# Designing a minibinder against glutathione S-transferase

The target is a glutathione S-transferase from Gammaproteobacteria.

Target sequence: MKLYGMGKSRSFRALWALEESGIDYEYVEIKFGSDGENGAASTEYRQLNTQGKVPTLVDDDLVMNESGAMLNYIASNSANLDLIPSNNLKTRAKYDEMICFILSDLEQGLWTNGKHRFALPEAQRVPDILPTATWEFNKAIEALKNNFDGTSESGFVVGENFTMADVLLAHTLNWAESFKFDVPESLLTYKNKMYYRSACKRAIVALDEKSK

Starting binder: SKVEELLEALQEFKDNGHDFSDEELKEAANLYSDLSSDEFDEIADEVEGDEDLEEFFMKVRFLMIYF

Here is the predicted structure of the unmutated complex.
Amino acid sequence: MKLYGMGKSRSFRALWALEESGIDYEYVEIKFGSDGENGAASTEYRQLNTQGKVPTLVDDDLVMNESGAMLNYIASNSANLDLIPSNNLKTRAKYDEMICFILSDLEQGLWTNGKHRFALPEAQRVPDILPTATWEFNKAIEALKNNFDGTSESGFVVGENFTMADVLLAHTLNWAESFKFDVPESLLTYKNKMYYRSACKRAIVALDEKSK
Amino acid sequence: SKVEELLEALQEFKDNGHDFSDEELKEAANLYSDLSSDEFDEIADEVEGDEDLEEFFMKVRFLMIYF
């Protein structure tokens, strides 16, 4: 299994998931804005990811470009059967619901704010959208807190075990904190507990060694 | 050092008050990408409290997410 990523991007979700899974993997660092070897703009990489984005996961003839789908694929191939709750229909339904909520409701305010503020071509930016994107993030955080405020008997967002939903949520909360969005302290405490996991620390080491 | 090079790039953005070229942003983004966790903490401390340096550092960081 081979992961193409950039160290400090959403590809970290997949790198952390691979460390949690115990799957043997190869990591290839993609260079931002380059058309050379392992460049995001290279012809070779664009055959794997037509948008020139990260992450890209390759497993034999399978090529995947969506980090949420990668987490499910990695978890389903893991010897750790708890990473995706496939053997309990109701727990799996809550897992799938949480993954969709994070990607559609929680992340989208962060993404919209950031791209209109920092990344879109000037002509495509809508400055007046920035307060609305923040307001929508704040609403999504309130909706999250009603179901999970960072405290549960298990300490995890879904069911009794650590799952890929915790990887995705913790990364998204870290993104929010990093860009000065309002994240309740109980959720930041939860995020820090997830980042202190040995697999997350190994993913950070792998990231640092490949960013040299 | 990578930290010194990135700080110089961020300070140049601040001093000139301009958007830099795509090549300058690409260079800054690659310097950021190559930082270790300790180097990240060092530059995060150096920019803290300077609104303009924080803004330009966020821009460089968000380019990694945009990809």

Every structure and binding effect described here is computed rather than measured.

## 1. Glu54Arg/Lys59Glu/Phe67Trp

Should the binder take on Glu54Arg/Lys59Glu/Phe67Trp? No; predicted binding falls far below that of the starting design, which remains the current lead. The binder's Glu54 forms a salt bridge with target Lys180, its Lys59 rests on target Phe118, and its Phe67 touches target Met6, Phe32 and Ala40. Arginine might repel Lys180 and tryptophan might be too bulky, but the candidate cannot be placed reliably, so the cause stays open.

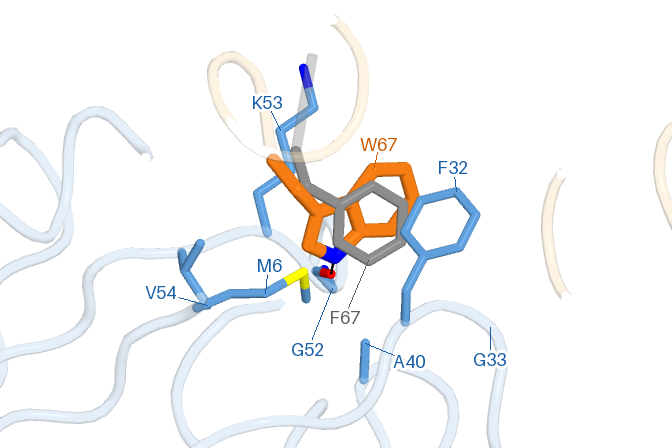
Phe67Trp near target Met6, Phe32 and Val54, with the old side chain gray, the new one orange and target residues blue. Each close-up shows one of several predicted models, with close polar atoms joined by dashes; the text goes by what most predictions agree on, which may be fewer bonds.

## 2. Lys59Ala

Should we worry about Lys59Ala alone? No, predicted binding holds level, and the current lead stays. Alanine still touches target Phe118 and removes a positive charge near target Arg125. Any relief may be offset by the hydrogen bonds lost elsewhere, to target Gly33 and Ser178.

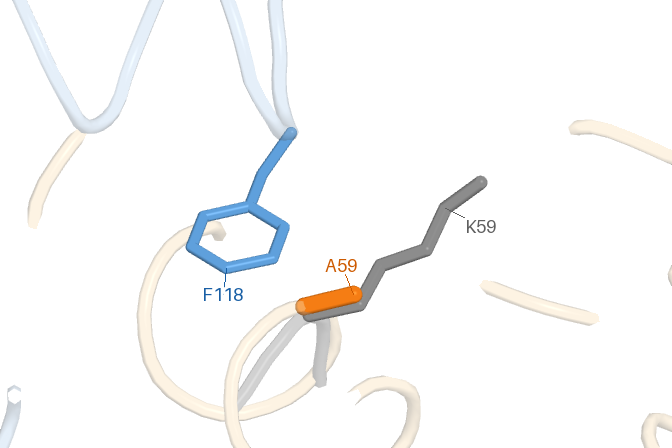
Lys59Ala beside target Phe118.

## 3. Met58Leu

Does Met58Leu strengthen the binder's hold? No, modelled binding stays roughly where it was, so methionine remains. Leucine keeps the contacts with target Phe118 and Phe179 but gives up Lys180. Covering the two aromatic rings seems to be what matters here.

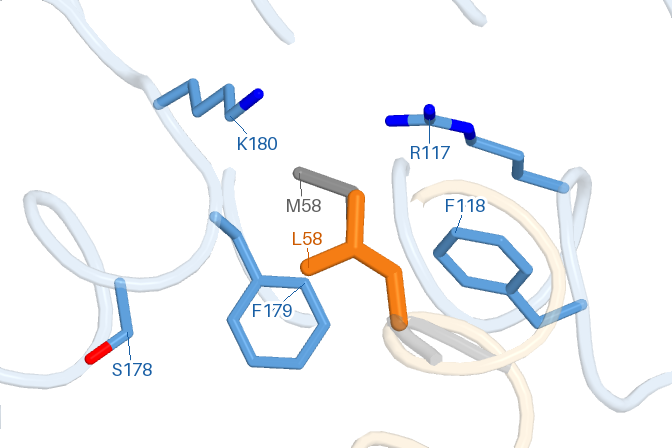
Met58Leu with target Phe118, Phe179 and Lys180.

## 4. Ile65Ala

Up, down or flat: where does binding go after Ile65Ala? Down, by prediction. The binder's Ile65 lies against target Trp175 and Phe179, and its backbone hydrogen-bonds to target Arg10. Alanine only grazes the surface, and the backbone bond between binder Phe67 and target Val54 also disappears. A methyl group is probably too small for this aromatic patch.

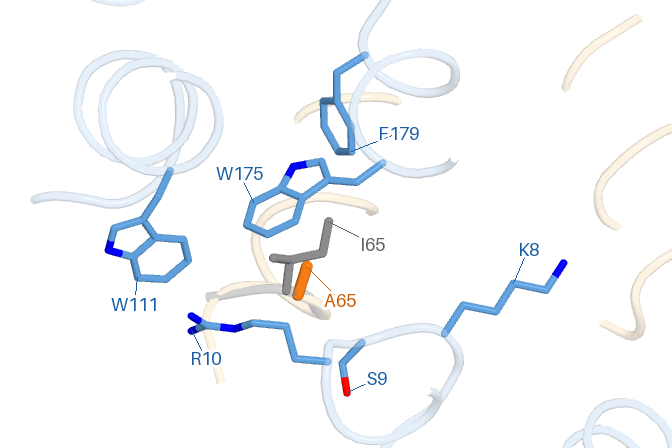
Ile65Ala with target Arg10, Trp175 and Phe179.

## 5. Ile65Arg

What happens when the binder carries Ile65Arg instead? Predicted binding deteriorates sharply. Arginine touches target Ser9 and Trp175 and hydrogen-bonds to His171 and the Lys8 backbone, but loses Phe179 and the bond to Arg10. New polar bonds apparently cannot pay for placing a charge where a hydrophobic side chain fits. Isoleucine stays.

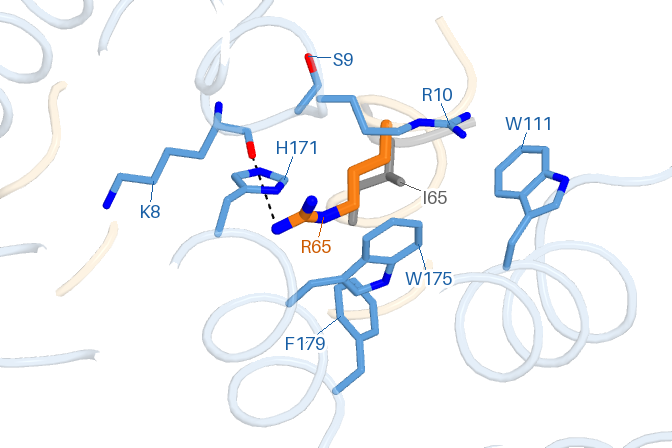
Ile65Arg among target Lys8, Ser9, His171 and Trp175.

## 6. Asn30Arg/Ser37Asn/Glu55Asp

Does Asn30Arg/Ser37Asn/Glu55Asp deserve a place in the design? No; it is predicted to undermine binding severely. Binder position 30 loses its hydrogen bond to the backbone of target Phe32. Position 37 trades a side-chain bond to target Asp208 for packing against that residue and Ile204. The binder's shorter Asp55 keeps the salt bridge to target Arg117 but no longer reaches Phe118. Any of these losses could contribute.

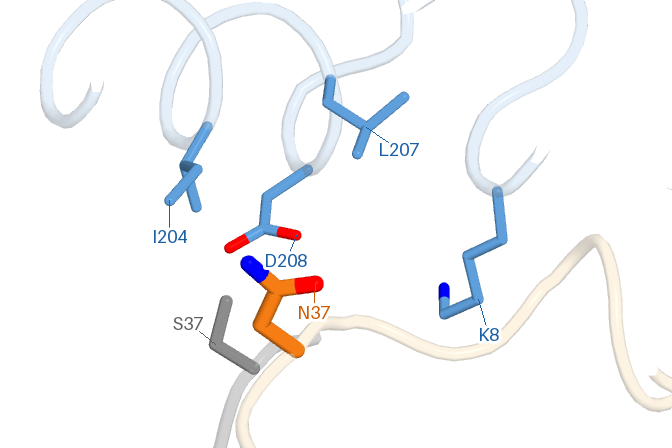
Ser37Asn near target Ile204 and Asp208.

## 7. Phe62His

Is there reason to worry about Phe62His? Yes, binding is predicted to worsen greatly. The binder's Phe62 nestles among target Trp111, Gly114, Lys115, Phe118, Ala119, Trp175 and Phe179. With histidine, no dependable bound arrangement emerges. Its smaller, more polar ring probably suits this largely hydrophobic pocket poorly, and phenylalanine is retained.

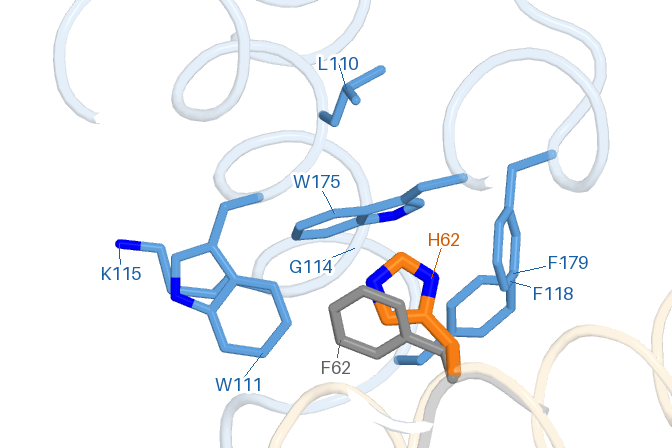
Phe62His among target Trp111, Phe118, Trp175 and Phe179.

## 8. Arg61His

Does Arg61His tighten the binder's grip? No, computed binding hardly moves, and the current lead stands. Arginine's hydrogen bonds to target Ser178 give way to histidine's contact with target Phe179, while a few contacts shift elsewhere. Those bonds appear to be replaceable.

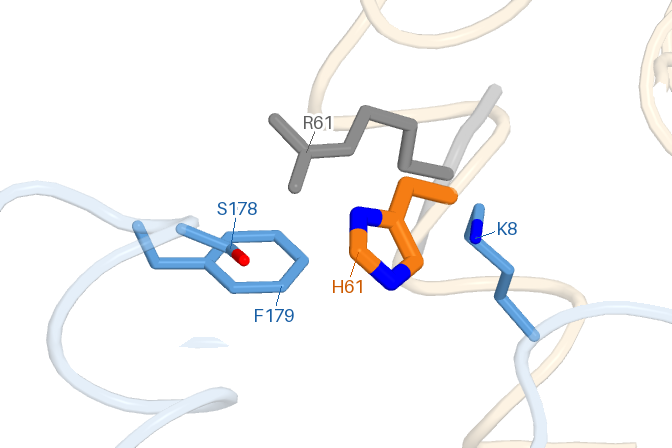
Arg61His beside target Ser178 and Phe179.

## 9. Lys26Ile/Ser33Ala/Arg61Lys

Is binding up, down or flat after Lys26Ile/Ser33Ala/Arg61Lys? Flat, by prediction, so the candidate is set aside. Isoleucine still lies against target Phe32 and Gly33, though without lysine's hydrogen bond. The backbone at binder position 33 switches partners from target Lys8 to Lys210. Binder Lys61 preserves the bonds to target Ser178 and adds contact with Phe179. These modest exchanges may balance out.

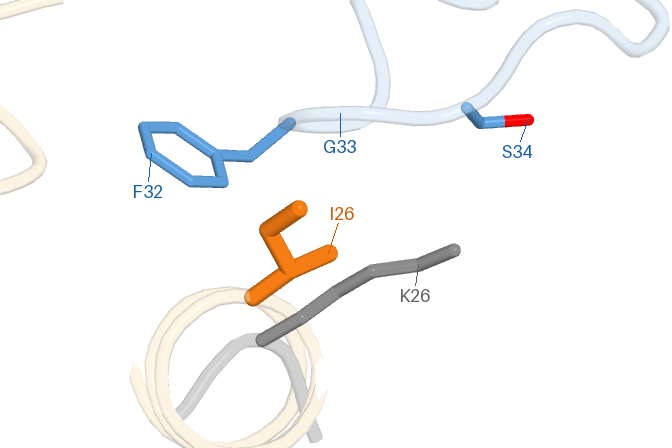
Lys26Ile near target Phe32, Gly33 and Ser34.

## 10. Asn30Glu/Leu35Asp/Met64Leu

What becomes of binding with Asn30Glu/Leu35Asp/Met64Leu? It is expected to deteriorate badly. In the current lead, Asn30 hydrogen-bonds to the backbone of target Phe32, Leu35 bonds through its own backbone to target Lys8, and Met64 covers target Met6 and Phe32. Two added negative charges or leucine's branched shape might disturb this region, but there is no trustworthy model of the complex to distinguish the possibilities.

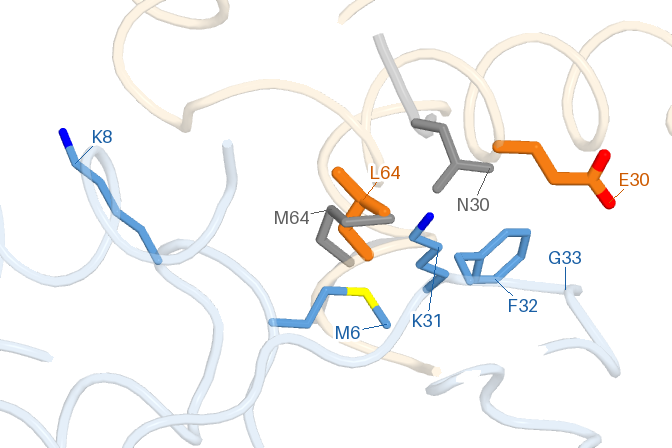
Met64Leu and Asn30Glu with target Met6, Lys8 and Phe32.

## 11. Phe67Gln

Should the binder take on Phe67Gln? Yes; it is predicted to boost binding, and this candidate becomes the current lead. At the binder's C-terminus, glutamine keeps the contacts with target Met6 and Phe32 and the backbone bond to Val54. It leaves target Ala40, settles against Val54 and adds a hydrogen bond to the Gly52 backbone. This loop-lined site probably rewards an amide that can both pack and bond. Nearby, binder Met64 gains contact with target Lys8 and Ser9.

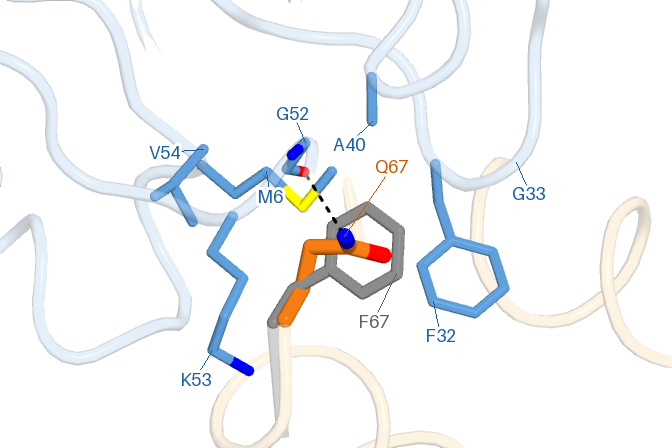
Phe67Gln among target Met6, Phe32, Gly52 and Val54.

## 12. Ser33Ala/Ser37Thr/Met58Phe

Should we fear that Ser33Ala/Ser37Thr/Met58Phe will spoil binding? No, it is predicted to match the current lead, which stays. Alanine loses serine's hydrogen bond to target Glu29 but gains a backbone bond to Lys210. Threonine keeps the bonds to target Asp208 and touches Ile204, while phenylalanine covers target Phe118 and Phe179 and reaches Lys180. Extra contacts evidently need not bring a predicted gain.

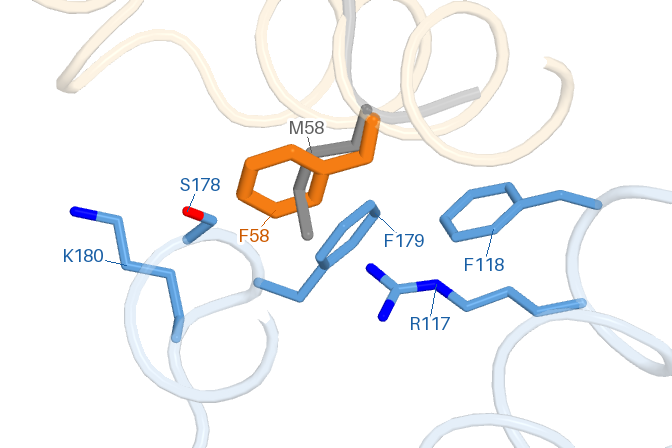
Met58Phe with target Phe118, Phe179 and Lys180.

## 13. Lys26Ile/Ser36Thr/Lys59Met

Does Lys26Ile/Ser36Thr/Lys59Met strengthen the hold on the target? Yes, modelled binding improves, and all three substitutions join Phe67Gln in the current lead. Isoleucine maintains contact with target Phe32 and Gly33, and threonine rests against target Asp208, which serine only brushes. Methionine stays on target Phe118 without a positive charge near Arg125. Binder Asp34 also gains a salt bridge to target Lys210.

Removing repulsion while keeping a long side chain could explain the contrast with Lys59Ala, but no single substitution can take the credit.

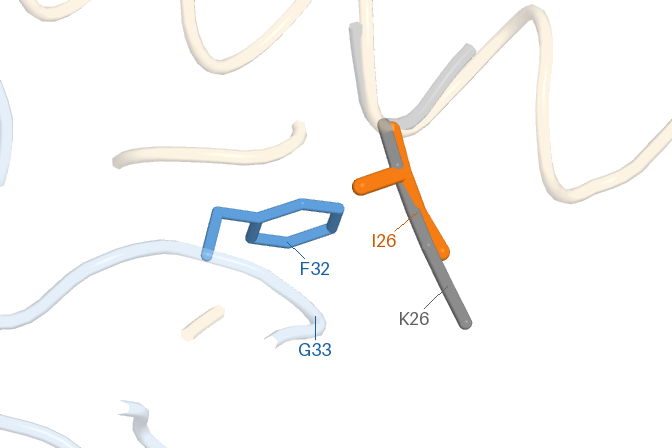
Lys26Ile beside target Phe32 and Gly33.

## 14. Asp38Glu

Up, down or flat after Asp38Glu? Predicted binding is flat, so aspartate stays. Neither side chain makes lasting contact with the target. Binder Ser33 and Asp34 lose their links to target Glu29 and Lys210, which suggests that these bonds, including the new salt bridge, contribute little.

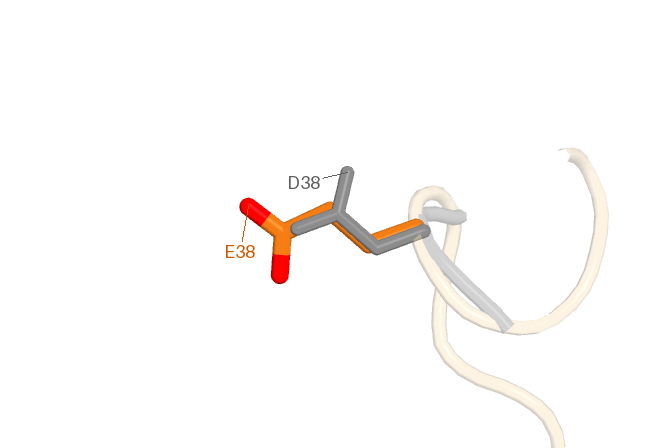
Asp38Glu, with no target residue close enough to draw.

## 15. Leu35Lys

What happens when the binder carries Leu35Lys? Computed binding drops steeply, so leucine stays. The backbone bond to target Lys8 survives, but binder Asp34 loses its salt bridge to target Lys210, and binder Gln67 loses a backbone bond to target Lys53. A positive charge near Lys8 may be unwelcome, or leucine may support the binder's loop; the contacts alone do not explain so large a fall.

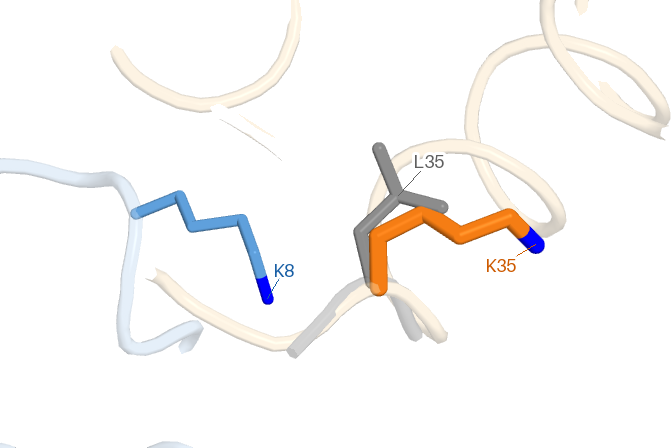
Leu35Lys beside target Lys8.

## What this target wants from a binder

The best design is candidate 13, carrying Lys26Ile/Ser36Thr/Lys59Met/Phe67Gln, and it is predicted to bind far better than the start.

Final binder: SKVEELLEALQEFKDNGHDFSDEELIEAANLYSDLTSDEFDEIADEVEGDEDLEEFFMMVRFLMIYQ

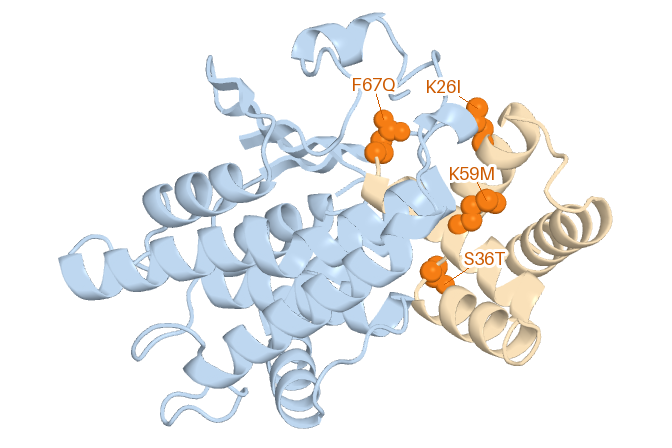
The final complex, with the target pale blue, the binder pale orange and the substituted side chains as orange spheres.

The predictions favor a hydrophobic face on the binder's fourth helix, with phenylalanine at 62 filling the aromatic pocket and isoleucine at 65 covering target Trp175 and Phe179. Binder position 58 accepts methionine, leucine or, in combination, phenylalanine, and position 61 also tolerates change. At 67 they favor glutamine, which packs while bonding to the target's backbone. Isoleucine at 26, threonine at 36 and methionine at 59 are favored as a group.

They disfavor histidine at binder position 62, a tiny or positively charged side chain at 65, and lysine at 35. More tentatively, since these residues change only in combinations, they favor keeping the binder's Asn30 against target Phe32, and its Glu54 and Glu55 opposite target Lys180 and Arg117.